User: What surface does this nanobody cover on its target, an archaeal HTH hxlR-type domain-containing protein?

Target: MNCAEDKLTILEQKHALRLLSCLYTNGGSKRTYLYDAISKTTTAPMKRVNELIDLGLIEETVQEDAPFSKHVELTGEGRLVAEFIIEIEKILSKMP

Starting nanobody: QVQLQESGGGLVQAGGSLRLSCAASGTDVSRNDNGWYRQAPGKERELVAGIFDDGTTGYADSVKGRFTISRDNAKNTVYLQMNSLKPEDTAVYYCAVNEAKYGGWYSERTYWGQGTQVTVSS

Computed backbone of the complex, before any changes:
């Protein structure tokens, strides 16, 4: 019996859904601003962002010239997934 | 208002060392990307060293092994330690801070200092 795919179990991990929702609602940002919005600690959200990058739902844009900068944002696939998460949040917010 | 104040430039003999400082106000260097750039007369400005918000660093090939970027989060200050200086390092050095708060590219801004002159005599 195969009830879950490895990729789906990443979304079961702490912060995963909220990270995607936050990026969808607010747009891309520096990692540290994103971490602060989600948690009082940085280790768990950092690990989760890295896993979501590996999964292809978040991408990191890097410039090593002028300006020296990087930030994270949703990929096209990440935006599609986040849209479903937003709909789930809407349903949950209406429940007693 | 973001302000960047550079210091530590000057005249130094080849082989010598200098430490540049960039004191920031109105922004948090520990949560943003920071860079040192330089511009020699008649040349385009180039990245010398950078440090991302996560602490990872990057260097121009011409300065690797000689220059070190660092920051002191308590003082909100970014440093460039320059060792084994060469006449080719002569330039105006600029500090920059790149912010990208909520909103992605629309909120991304780069702030620049006024520059500090470094002159390396042979």
């Amino acid at each position: 019996m195969n009830c879950a795919e490895d990729k789906l179990t990443i979304l079961e991990q702490k912060h995963a859904l909220r990270l995607l929702s936050c990026l969808y609602t607010n747009g891309g940002s520096k990692r540290t601003y994103l971490y602060d919005a989600i948690s009082k600690t940085t280790t768990a959200p950092m690990k989760r962002v890295n896993e979501l990058i590996d999964l292809g739902l978040i991408e990191e844009t890097v410039q090593e010239d002028a300006p020296f900068s990087k930030h994270v944002e949703l990929t096209g696939e990440g935006r599609l997934v986040a849209e479903f998460i937003i709909e789930i949040e809407k349903i949950l917010s209406k429940m007693p | 208002q973001v302000q960047l104040q550079e210091s530590g430039g000057g005249l130094v003999q080849a082989g010598g060392s200098l430490r540049l400082s960039c004191a920031a106000s109105g922004t948090d260097v520990s949560r943003n990307d920071n860079g040192w750039y330089r511009q020699a007369p008649g040349k385009e400005r180039e990245l010398v060293a950078g440090i991302f918000d996560d602490g990872t660093t990057g260097y121009a090939d011409s300065v690797k092994g000689r220059f070190t970027i660092s920051r002191d989060n308590a003082k909100n200050t970014v440093y460039l330690q320059m060792n084994s200086l060469k006449p080719e390092d002569t330039a105006v050095y600029y500090c920059a801070v790149n912010e990208a708060k909520y909103g992605g590219w629309y909120s991304e801004r780069t702030y620049w200092g006024q520059g500090t002159q470094v002159t390396v005599s042979s």

Model: It covers two stretches of the target: a loop and helix running from N26 to D36, and a strand-loop-strand segment from about T61 to H71. Numbering is sequential along each chain, not an antibody scheme. All structures and binding effects described here are inferred by computation, not observed.

User: What does W105->Y do in CDR3?

Model: It is predicted to be advantageous, and this variant becomes the current lead. The tryptophan rests against target T61 and H71. Tyrosine keeps H71 and trades T61 for G28, adding a backbone hydrogen bond there, while binder G103 gains one to target K30. The smaller ring may let the loop settle closer.

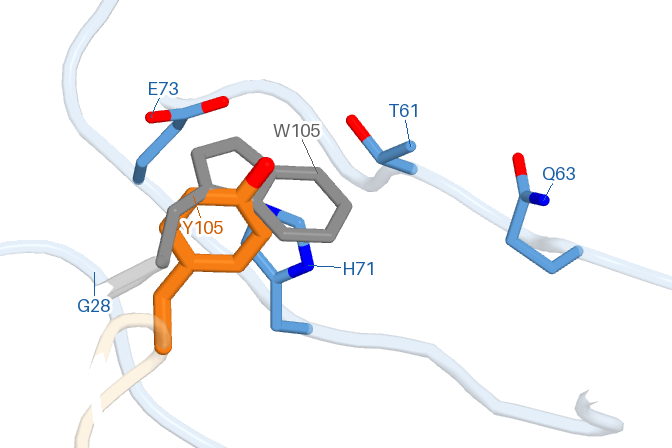
W105->Y near target G28, T61 and H71, with the old side chain gray, the new one orange and target residues blue. These views use one predicted model apiece and draw its polar contacts as dashes; a bond that most other predictions lack is treated as absent in the text.

User: And R31->E in CDR1?

Model: This is predicted to be severely damaging. Binder R31 lies against target Y33 and forms a salt bridge with target D36. Glutamate would put like charges together, which may be why no reliable binding arrangement emerges.

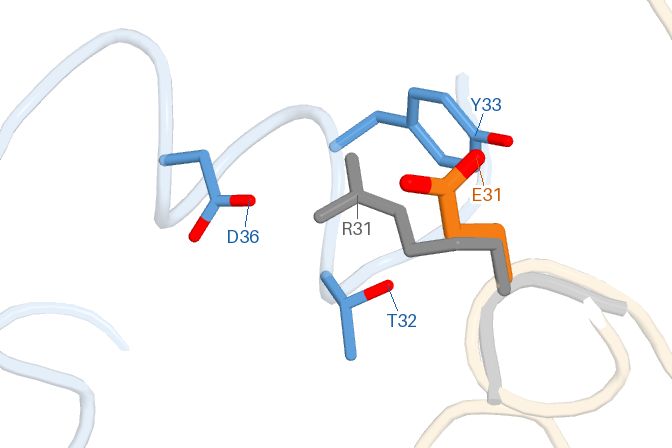
R31->E overlaid on the lead's pose, near target T32, Y33 and D36.

User: How about N98->D in CDR3?

Model: Heavy damage is predicted, with no dependable placement of the nanobody. Binder N98 hydrogen-bonds to target K30 and touches S69. Aspartate might seem a good partner for lysine, but binder D33 already pairs with it, so another acid could crowd the site with charge.

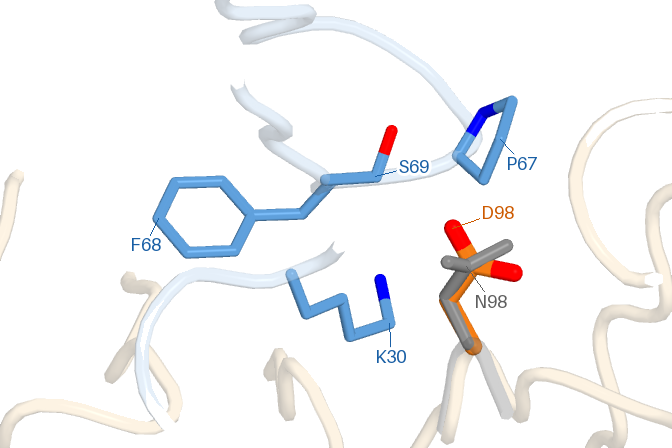
N98->D overlaid on the lead's pose, near target K30 and S69.

User: What happens with T56->R in CDR2?

Model: The mutation is predicted to be damaging. Threonine hydrogen-bonds to target K70, whereas arginine forms a salt bridge with target E64. The nanobody shifts and loses contacts with target K30 and F68, so the new charge pair seems to cost more than it brings.

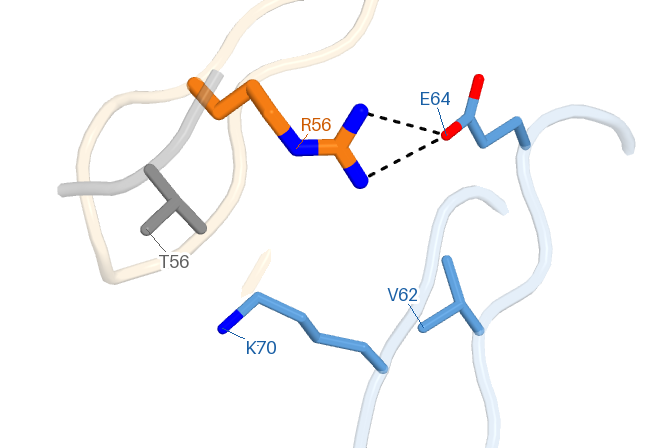
T56->R beside target V62, E64 and K70.

User: What about D53->T in CDR2 with E99->R in CDR3?

Model: Together they are predicted to be very damaging. Binder D53 hydrogen-bonds to the side chain and backbone of target T32 and touches K30, while binder E99 only grazes that lysine. The variant has no trustworthy docking. Lost hydrogen bonds or an arginine near the lysine could each be responsible.

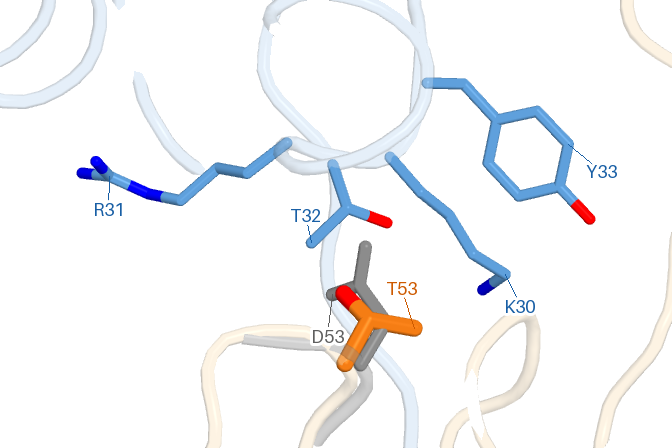
D53->T overlaid on the lead's pose, near target K30, R31 and T32.

User: And D54->T in CDR2?

Model: The prediction is that it is highly damaging. Binder D54 makes a salt bridge with target K70, which neutral threonine cannot reproduce. The modelled complex becomes uncertain, suggesting that this charge pair is an anchor.

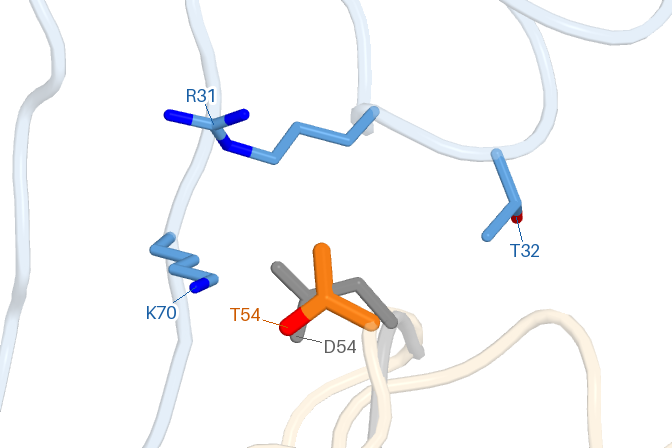
D54->T overlaid on the lead's pose, near target R31, T32 and K70.

User: What does Y105->L do?

Model: Leucine is predicted to be damaging. The tyrosine's contacts with target G28 and H71 give way to nothing lasting, and binder G103 loses its hydrogen bonds to target S29 and K30. A flat ring may support this loop better than a branched chain.

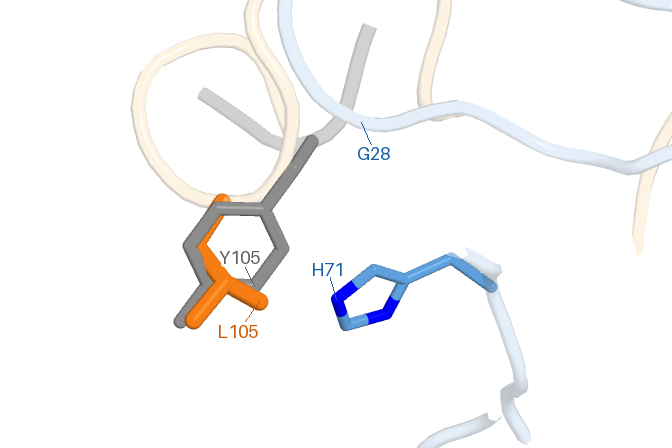
Y105->L beside target G28 and H71.

User: And K101->P in CDR3?

Model: It is predicted to be damaging. The lysine has no persistent target contact, and proline just brushes target Y33. Binder N32 gains a hydrogen bond to that tyrosine, but contacts with target S29, E64 and F68 drop away. Proline's rigid backbone may reshape the loop.

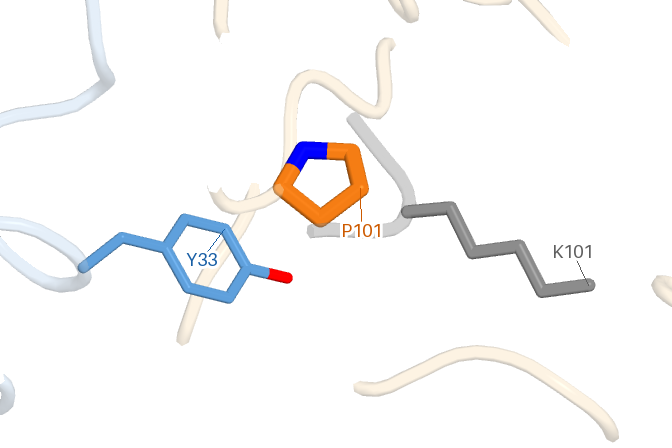
K101->P beside target Y33.

User: How does D33->K in CDR1 fare?

Model: This mutation is predicted to be severely damaging. Binder D33 bridges both target stretches, forming a salt bridge with K30, hydrogen-bonding to the K70 backbone and touching F68 and S69. Lysine would probably repel K30, and the model finds no convincing fit.

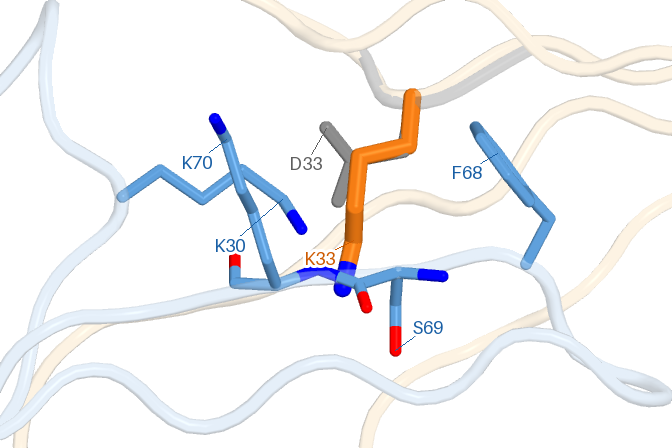
D33->K overlaid on the lead's pose, near target K30, F68, S69 and K70.

User: What of F52->M in CDR2 with G103->N in CDR3?

Model: The pair is predicted to be very damaging, leaving the binding arrangement unresolved. Binder F52 sits against target V62, F68, S69 and K70, and the G103 backbone hydrogen-bonds to target S29 and K30. Methionine lacks the flat ring and asparagine restricts the backbone; either could be the cause.

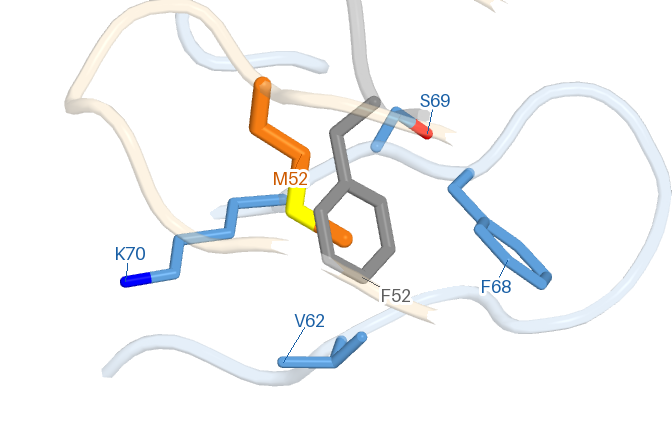
F52->M beside target V62, F68, S69 and K70.

User: And F52->Y with D54->H?

Model: That combination is predicted to be damaging. Tyrosine keeps target F68, S69 and K70 but loses V62. Histidine gives up the K70 salt bridge and only skims target R31 and T32. Losing the acid is a plausible cause, given D54->T, though the two effects are not separated.

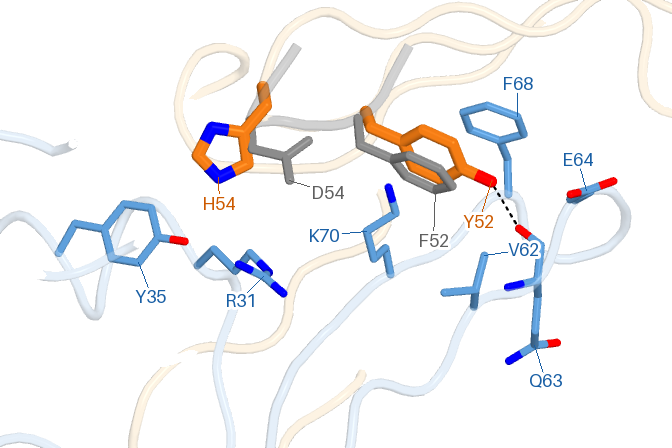
F52->Y and D54->H near target R31, V62, F68 and K70.

User: What about D53->Q?

Model: Glutamine is predicted to be highly damaging, and no credible complex results. It is longer than aspartate and uncharged, so it probably cannot reproduce the close hydrogen bonds to target T32 at the start of the helix.

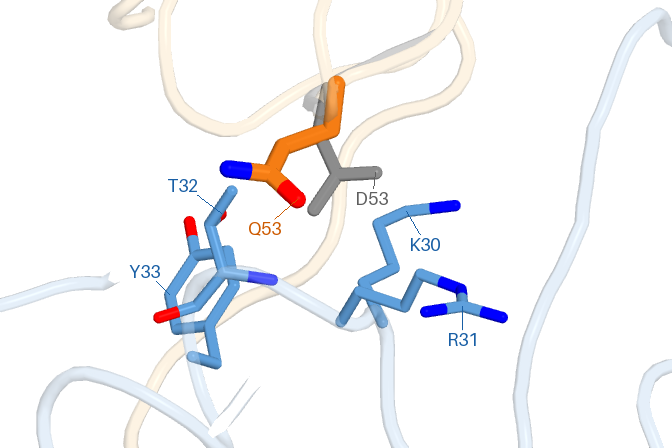
D53->Q overlaid on the lead's pose, near target K30, R31 and T32.

User: And G50->F in CDR2?

Model: Severe damage is predicted. Binder G50 makes only glancing contact with target F68, and with phenylalanine the nanobody finds no reliable seat. The absence of a side chain may be what leaves room for the target's ring.

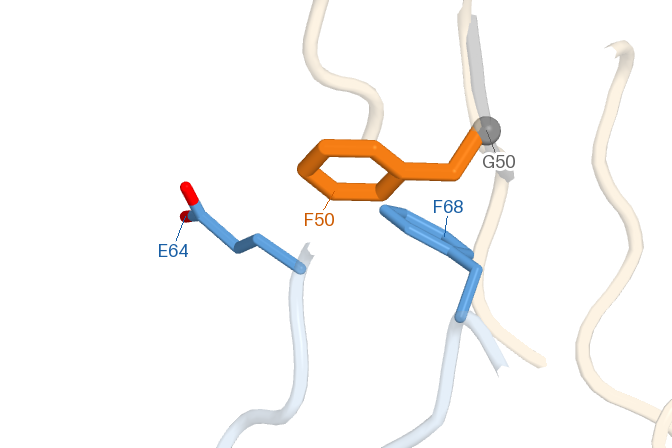
G50->F overlaid on the lead's pose, near target E64 and F68.

User: How do F52->M and T56->W fare together?

Model: They are predicted to be very damaging, with the docking left uncertain. They remove the binder's ring beside target F68 and its threonine hydrogen bond to target K70, while adding bulk. Methionine is never tested alone, so the blame cannot be divided.

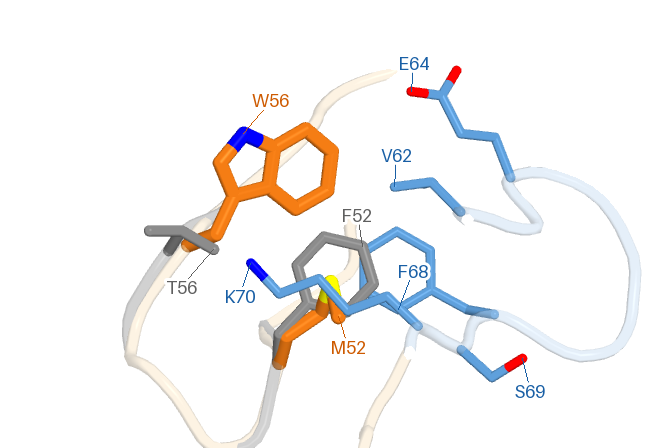
F52->M and T56->W overlaid on the lead's pose, near target V62, F68 and K70.

User: What does E108->S do in CDR3?

Model: It is predicted to be tolerated, with essentially no change, and the current lead keeps E108. Serine loses the salt bridge to target K30 and makes no lasting contact. New hydrogen bonds from binder A100 to target Y33 and binder Y105 to target Q63 may compensate.

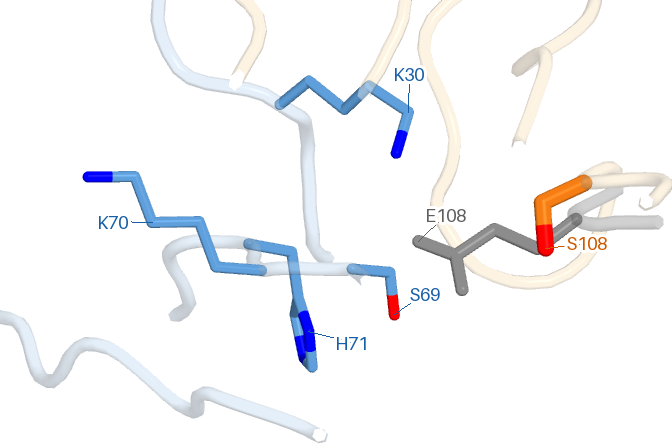
E108->S beside target K30, S69 and H71.

User: And F52->Y with G104->D in CDR3?

Model: This pair is predicted to be advantageous, and both mutations enter the current lead. Tyrosine keeps target F68, S69 and K70, and exchanges the V62 contact for a hydrogen bond to the Q63 backbone. Binder G104 grazes target G28, while aspartate has no stable partner. Contacts with target S29, E64 and A66 are also lost. The new hydrogen bond may help, but neither mutation can be credited alone.

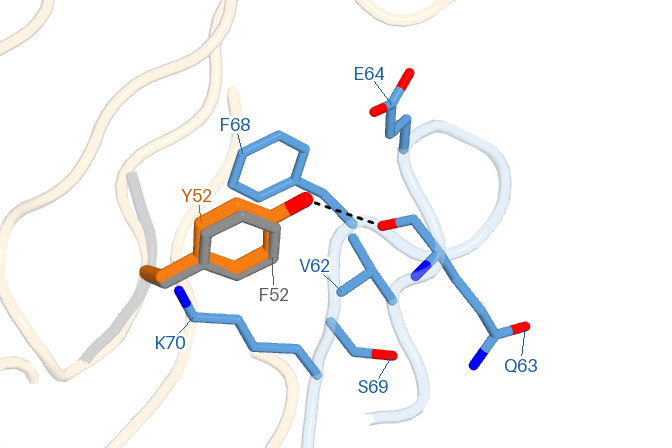
F52->Y beside target Q63, F68, S69 and K70.

User: What about A100->Q in CDR3?

Model: Glutamine is predicted to be advantageous and joins the current lead. Alanine touches only target K30. The longer side chain lies along target S29, K30 and Y33, with hydrogen bonds to S29 and the K30 backbone. Binder N32 also gains a hydrogen bond to target Y33. Reach and polarity together seem to suit this loop.

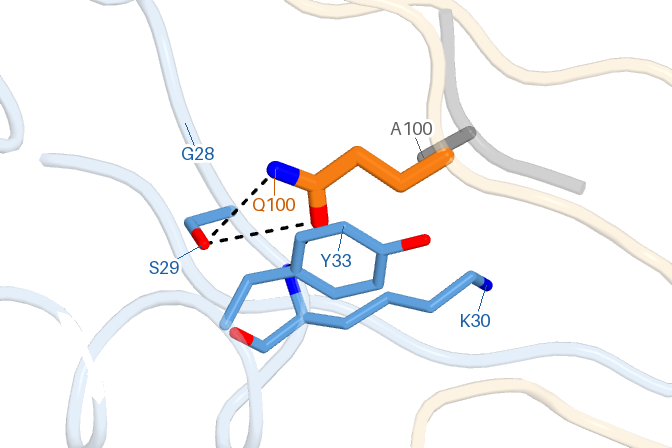
A100->Q beside target S29, K30 and Y33.

User: Which design is best overall?

Model: The one carrying W105->Y, F52->Y, G104->D and A100->Q. It is predicted to be far better than the start, with a confidently modelled interface. In it, binder Y106 rather than Y105 lies against target G28 and H71.

Best design: QVQLQESGGGLVQAGGSLRLSCAASGTDVSRNDNGWYRQAPGKERELVAGIYDDGTTGYADSVKGRFTISRDNAKNTVYLQMNSLKPEDTAVYYCAVNEQKYGDYYSERTYWGQGTQVTVSS

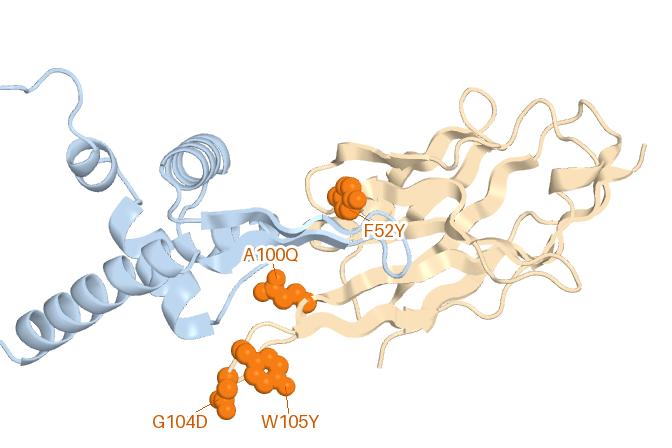
The final complex, with the target pale blue, the binder pale orange and side chains that differ from the start as orange spheres.

User: So what does this target want from a binder?

Model: The predictions favor short acids at binder positions 33, 53 and 54, facing target K30, T32 and K70 respectively, and arginine at 31 opposite target D36. They favor an aromatic ring at 52 beside target F68, with glycine at 50 leaving room. Neutral hydrogen-bonding side chains suit binder positions 56, 98 and 100: threonine, asparagine and glutamine. At 105, tyrosine is preferred to tryptophan or leucine, while the acid at 108 appears dispensable.

They disfavor reversing or removing the anchoring charges, adding bulk at 50 or 56, and placing proline at 101. Extra charge is no sure gain either, as aspartate at 98 and arginine at 56 both set the modelled design back.